The surface we are looking at belongs to coenzyme PQQ synthesis protein D, or PqqD. A nanobody covers a patch where helices meet strands and loops, with hydrophobic side chains lying among acidic ones.

Here is the target: MNANTLLSKVNVINEDLGEESLVLDQNNEMFFLNQTAKYLWEHCNGRTVSEVAGLLYDQCLDKDGLELSDIITDCLGAFEELEQRGFVKIRK

And here is the starting nanobody: QVQLQESGGGLVQPGSSLRLSCAASGFVLSLSDMHWVRQAPGKGPEWVSIITSLSGTTNYATSVKGRFSISRDNPSKTLYLQMNSLRPEDSAVYYCARDKNGLVIDVGRRVYLYRGQGTQVTVSS

This is the structural model for those sequences.
Amino acid sequence: MNANTLLSKVNVINEDLGEESLVLDQNNEMFFLNQTAKYLWEHCNGRTVSEVAGLLYDQCLDKDGLELSDIITDCLGAFEELEQRGFVKIRK
Amino acid sequence: QVQLQESGGGLVQPGSSLRLSCAASGFVLSLSDMHWVRQAPGKGPEWVSIITSLSGTTNYATSVKGRFSISRDNPSKTLYLQMNSLRPEDSAVYYCARDKNGLVIDVGRRVYLYRGQGTQVTVSS
Repeated sequence: MNANTLLSKVNVINEDLGEESLVLDQNNEMFFLNQTAKYLWEHCNGRTVSEVAGLLYDQCLDKDGLELSDIITDCLGAFEELEQRGFVKIRK
Repeated sequence: QVQLQESGGGLVQPGSSLRLSCAASGFVLSLSDMHWVRQAPGKGPEWVSIITSLSGTTNYATSVKGRFSISRDNPSKTLYLQMNSLRPEDSAVYYCARDKNGLVIDVGRRVYLYRGQGTQVTVSS
């Protein structure tokens, strides 16, 4: 997975808890998505990692000292976890 | 690589204030849920405070609510814990901790928190 990887959202059974979401994977294991992971999952469909990272950057209240490249690196880690758990797919 | 380093602890008298710092590197501080956790000798870890990713919503353990304040500063990549009206029962090693990449497994497994070496706070007359 890299900054140009195109993503699809996997629709799973979920409950919106406000800042967090509760999601079930294919094995009926329950996960909490914190506010960042929830945002990434909700906004990734049809977008590259770098595009979602740009949207996330726009959500940050205090942008002083934030670099888009650092956000992309964190998003890559988060999307690898989401993909491993079956909440996101890579579109080749 | 994720690294966290706590500082600012010390020996103080009851009623004193201290400000703990946590220097963070290897990740974007405001995109993670960040915690303070403390551990007194012979006891298990006790959760102290959270600041959530993005919105920065804060919450505290009942035992410290109204006395402690968590904050973060993105430019300096530093998480803080302001501790006021310190009591002997606040004596502990304090750790800052990061939630792993935004996922928390509800079934009590694999809440994987990165933490530093800790900083000692001792409140004694």

All structures are computer models, and every effect on binding is predicted from them rather than measured. Numbering runs sequentially along each chain, with no antibody scheme. Each design makes substitutions in the best nanobody so far, which we call the template.

We begin with L103F in CDR3, where the leucine rests against the target's E81. The substitution is predicted to be favorable for binding, and it enters the template. The phenylalanine reaches target T36 and A78 as well as E81, while its backbone hydrogen-bonds to N34 and E81. The larger ring probably fills this space between helices better, and the binder also gains contacts through T52 and V104.

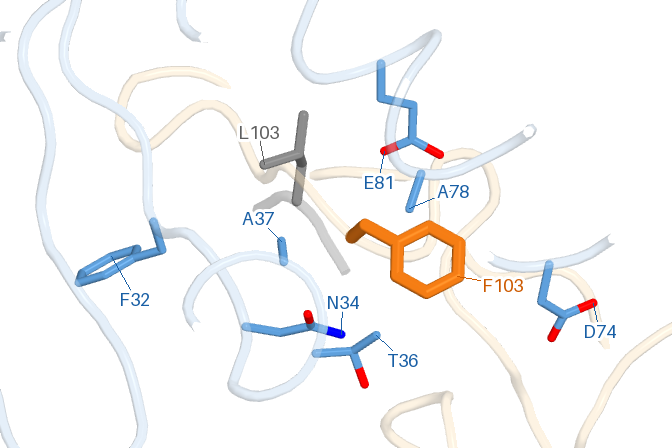
L103F is shown with the old side chain in gray, the new one in orange and target residues, including T36, A78 and E81, in blue. Here and below, any dashes link polar atoms that lie close in one sampled model; the description keeps to bonds found in a majority of the models.

Over in CDR2, L54T replaces a leucine lying against target Q35, T36 and L56. The computed verdict is strongly destabilizing for binding. No reliable bound arrangement emerges, but the shorter, more polar threonine plausibly cannot cover the same patch.

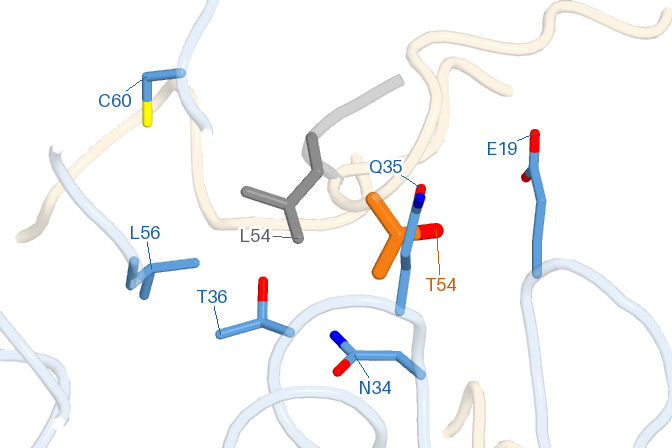
L54T is laid onto the template's pose, near target Q35, T36 and L56.

Next is F103E+V104P. The binder's F103 touches target T36, A78 and E81, and its V104 nestles among target F31, L33, E81 and L82. This form is predicted to perform worse than the template, and its placement is uncertain. Glutamate may repel the target's E81, and proline may distort the loop, but we cannot separate the two.

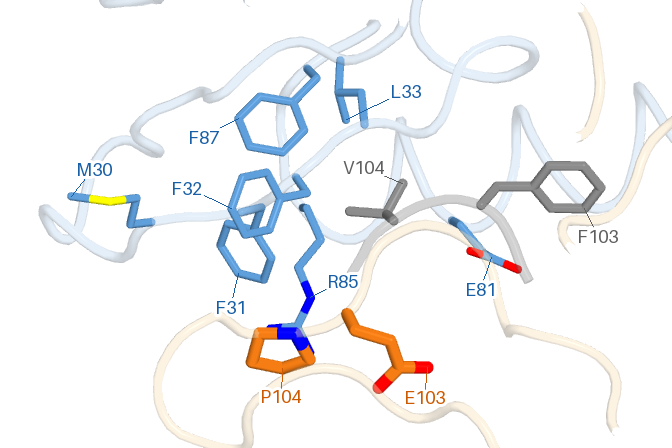
F103E+V104P is laid onto the template's pose, near target F31, L33 and E81.

F27D changes a CDR1 phenylalanine that only grazes the target's D74. The prediction flags it as probably far looser than the template. So faint a contact hardly explains that, and there is no dependable structure to inspect. The ring may support its own loop, or aspartate may be unwelcome beside an acidic helix.

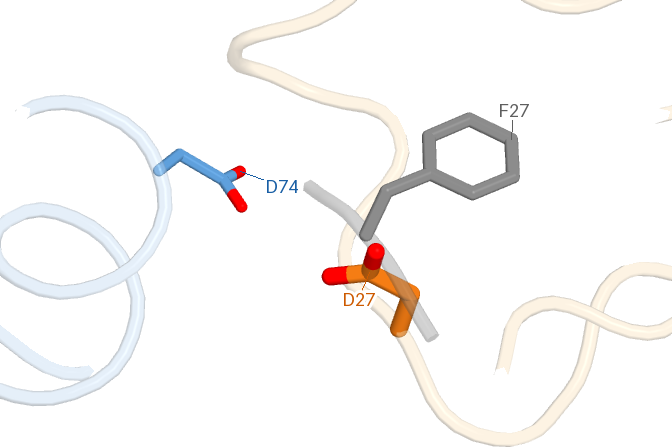
F27D appears beside target D74.

Now take S55P+V104M. The serine hydrogen-bonds to target E19 and Q35, and the valine sits against target F31, L33 and L82. Swap in this pair and we expect a much weaker binder, with no clear docking position. Proline gives up the serine's hydroxyl, and methionine may be too long for the valine's niche; either could be responsible.

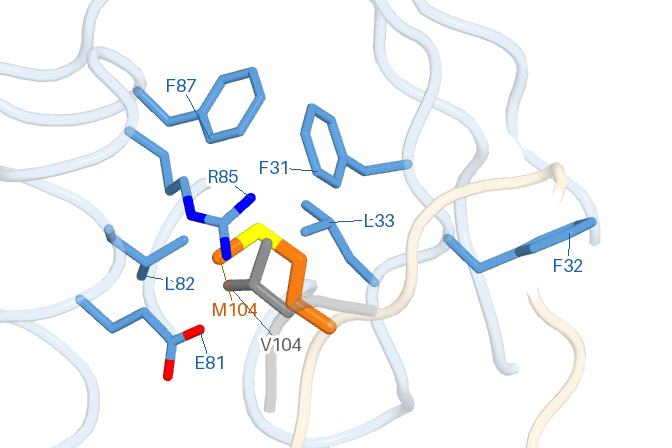
V104M is shown among target F31, L33, L82 and F87.

G102A adds a methyl group in CDR3, where the glycine backbone hydrogen-bonds to target N34. It is predicted to be neutral for binding, so the template keeps glycine. The alanine backbone bonds to target E81 instead, and the binder's V107 loses its hold on target M30, F31 and F32. The loop seems to rearrange without net benefit.

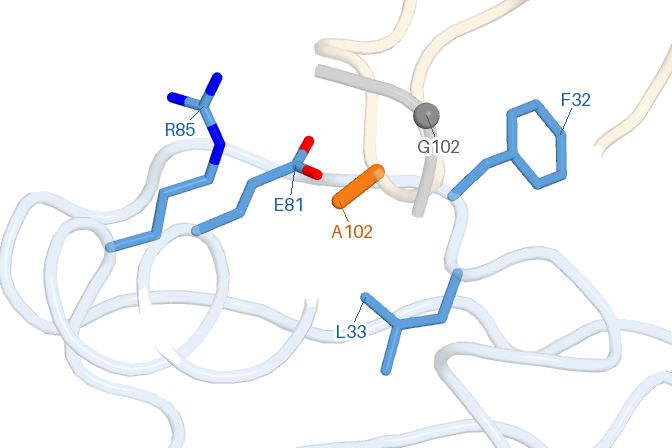
G102A is shown near target F32, L33 and E81, with the old binder laid onto the new pose.

L31E+F103W alters a CDR1 leucine that contacts target T36, L56, I71 and D74, together with the ring beside target A78. The modelled verdict is severely destabilizing for binding, and the complex is poorly defined. Burying a carboxylate near the target's D74 is likely costly, though tryptophan's bulk could also contribute.

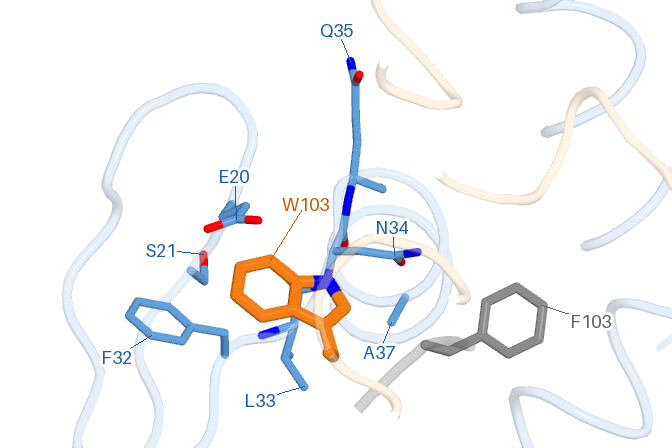
F103W is laid onto the template's pose, near target F32, N34 and A37.

L54V+F103K shortens the leucine on target Q35, T36 and L56, and puts a charge in place of the ring on T36, A78 and E81. In the model, this form performs far worse than the template and finds no convincing fit. Lysine might seem suited to an acidic neighborhood, but lost packing at either position could outweigh any attraction.

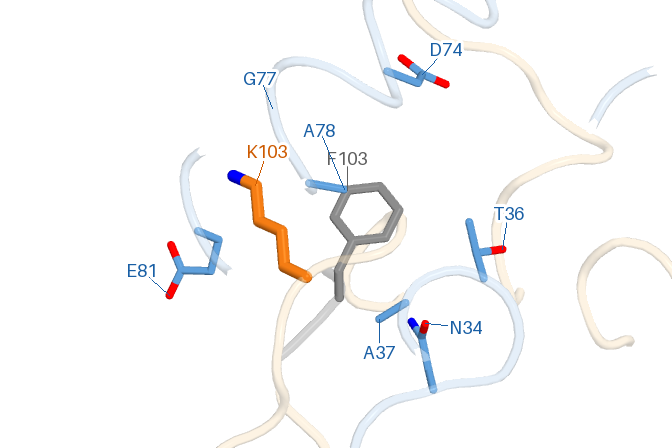
F103K appears with target T36, D74, A78 and E81.

Consider V28K+D33S. The valine leans on target D70, I71 and D74, while the aspartate sits near the like charge of target E20. This pair is flagged as probably much looser in predicted binding, with no trustworthy geometry. Since serine should ease the repulsion, suspicion falls on losing the compact valine, although neither change is tested alone.

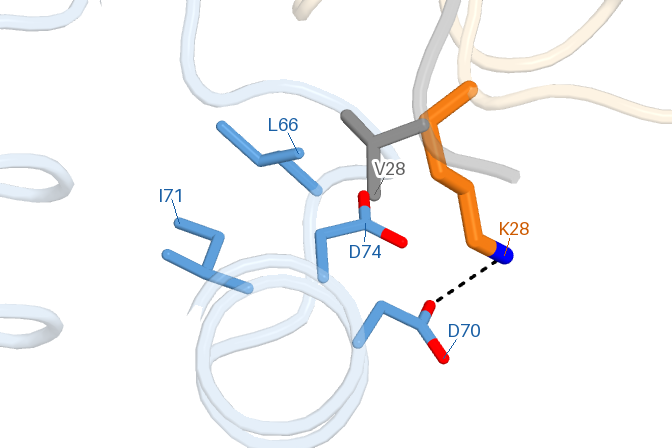
V28K appears with target D70, I71 and D74.

D33N changes only that aspartate facing the target's E20. Swap it in and the nanobody ends up a stronger predicted binder, so N33 joins F103 in the template. The asparagine hydrogen-bonds to target E20. Turning a repulsion into a bond apparently outweighs two lost hydrogen bonds, from binder S53 to target T36 and from binder S55 to target E19.

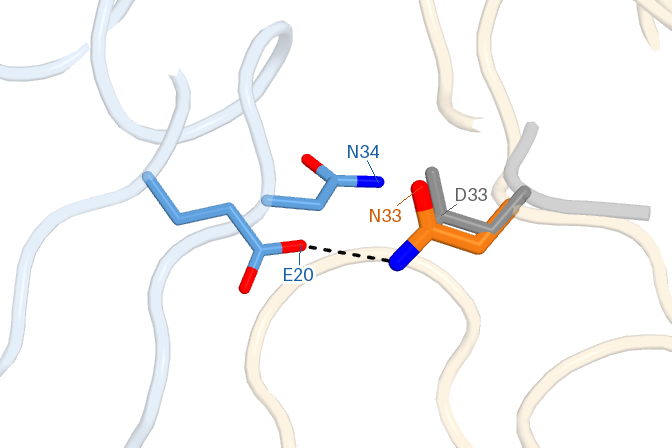
D33N is shown beside target E20 and N34.

Back in CDR2, we have S53H+T57H. The serine hydrogen-bonds to the target backbone at Q35 and T36, and the threonine to target E19. The pair is computed to be highly unfavorable for binding. We get no settled structure, but histidine rings may simply be too large where small hydroxyl groups approach so closely.

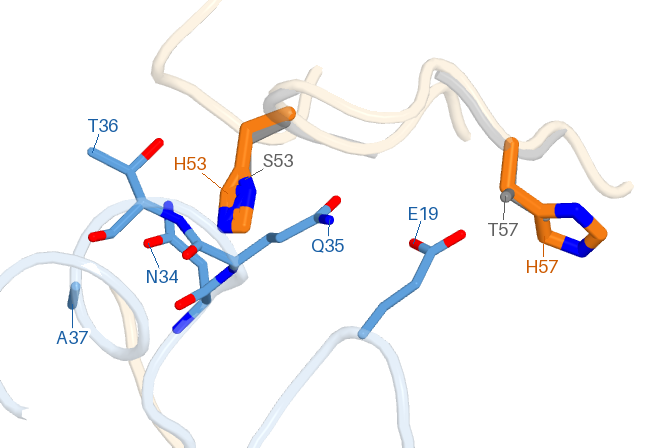
S53H+T57H is laid onto the template's pose, near target E19, Q35 and T36.

V107W enlarges a CDR3 valine that pairs backbone to backbone with target M30 and lies along M30, F31 and F32. The predicted verdict is heavily destabilizing for binding. Tryptophan makes no lasting contact with the target, and contacts shift in the other two binding loops. Its bulk probably pushes this stretch off the target strand.

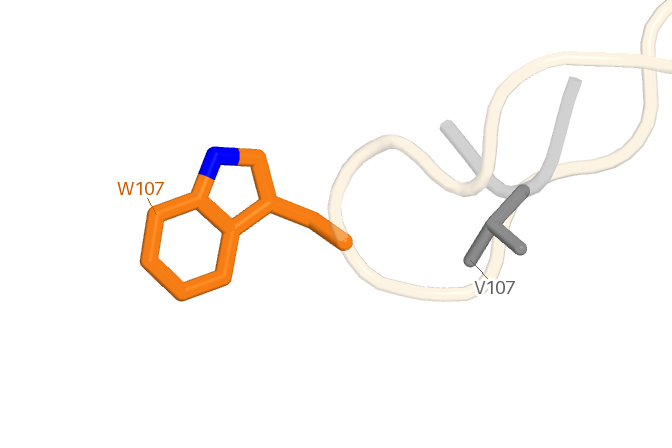
V107W is shown with the old binder laid onto the new pose and no target residue close enough to draw.

V107F puts a smaller aromatic ring in place of the same strand-hugging valine. This form is expected to perform far worse than the template. Its position on the target is unresolved, but the two results together suggest that backbone pairing here needs a compact side chain.

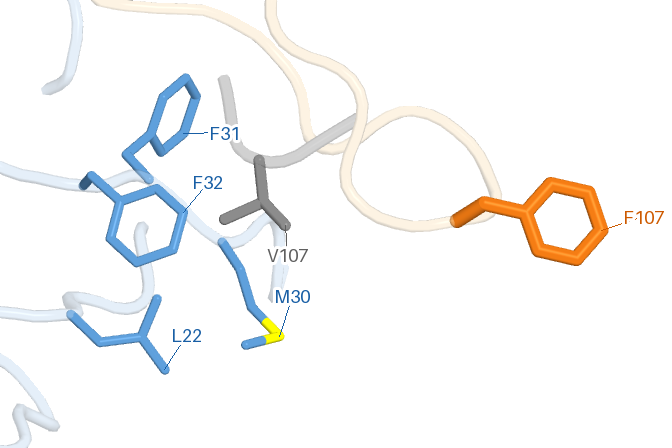
V107F is laid onto the template's pose, near target L22, M30, F31 and F32.

S53A removes just the hydroxyl that bonds to the target backbone at Q35 and T36. The model flags it as probably far looser than the template, and cannot place it securely. Alanine is unlikely to crowd anything, so the hydrogen bonding itself seems to matter.

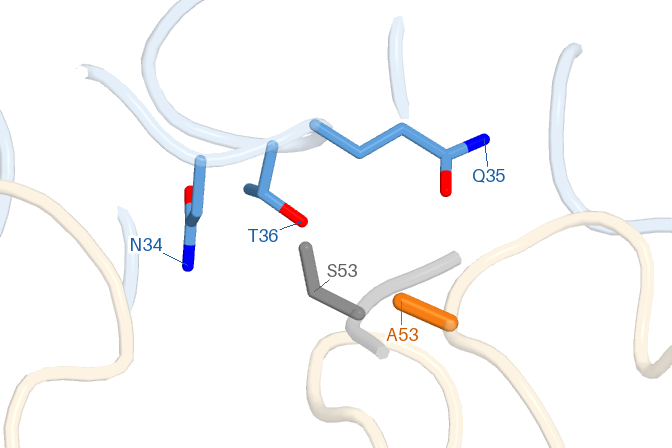
S53A appears with target N34, Q35 and T36.

V111G+Y112D changes two residues late in CDR3, neither in regular contact with the target. Make these swaps and we have a much stronger predicted binder, which becomes the template. The new residues make no steady contact either, so the contacts do not explain the gain. An effect on loop shape is possible, and neither substitution can take the credit alone.

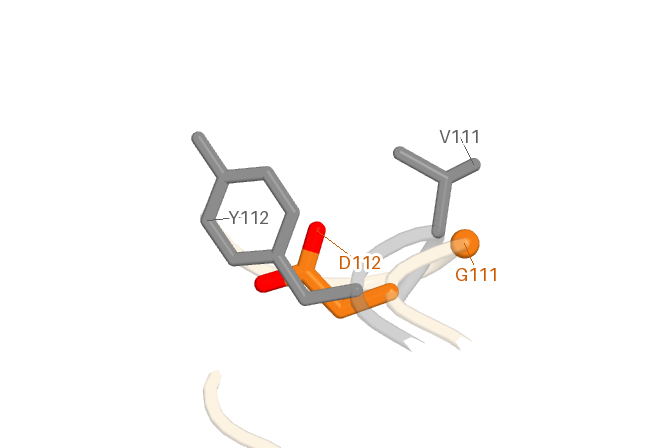
V111G+Y112D is shown with no target residue close enough to draw.

S30D replaces a CDR1 serine that brushes target L61 and L66. It is predicted to be neutral for binding, and the template keeps serine. The aspartate just skims target L61, so its charge probably stays out in the solvent.

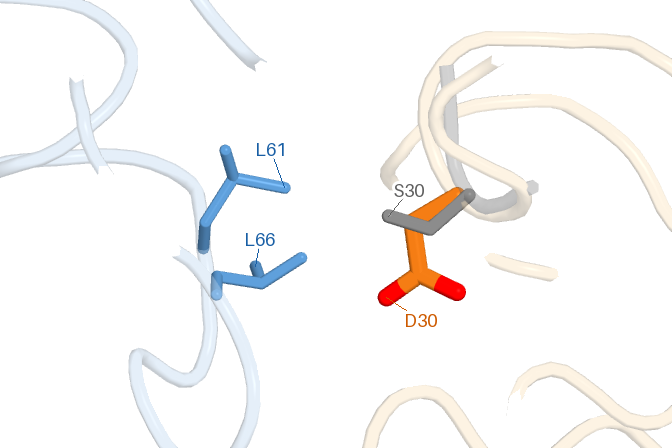
S30D appears beside target L61 and L66.

The best design overall is therefore D33N+L103F+V111G+Y112D. It is predicted to bind far better than the start, and its interface is modelled with confidence.

Here is its sequence: QVQLQESGGGLVQPGSSLRLSCAASGFVLSLSNMHWVRQAPGKGPEWVSIITSLSGTTNYATSVKGRFSISRDNPSKTLYLQMNSLRPEDSAVYYCARDKNGFVIDVGRRGDLYRGQGTQVTVSS

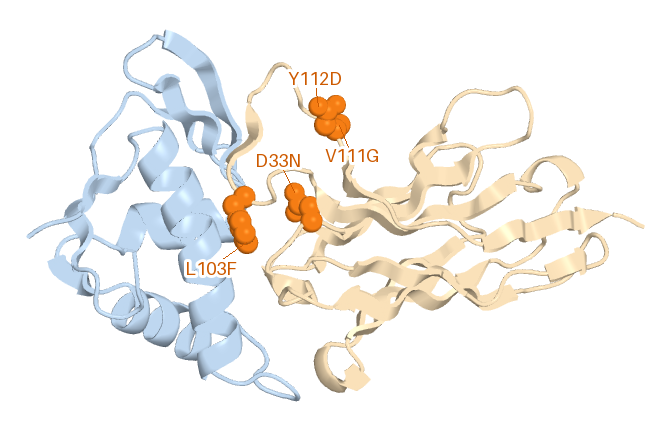
The whole final complex has the target in pale blue and the binder in pale orange, with side chains that differ from the start as orange spheres.

So what does PqqD want from a binder? In CDR3, the predictions favor phenylalanine at 103 against the target's helices, and a compact valine at 107 along its strand. They also favor keeping the binder's hydrophobic L54 and, on the less direct evidence of paired substitutions, V28, L31 and V104. Among the binder's polar positions, they favor a neutral amide at 33 facing target E20 and a small hydroxyl at 53, with S55 and T57 supplying further hydrogen bonds to target Q35 and E19. The binder's G111 and D112 are favored as a pair, for reasons we cannot see at the interface.

The predictions argue against aromatic bulk at 107, shortening 54, removing the hydroxyl at 53 and leaving an acid at 33. And although this surface is acidic, every design that puts a charge of either sign at binder position 27, 28, 31 or 103 is predicted to bind more weakly, so those positions are best kept hydrophobic.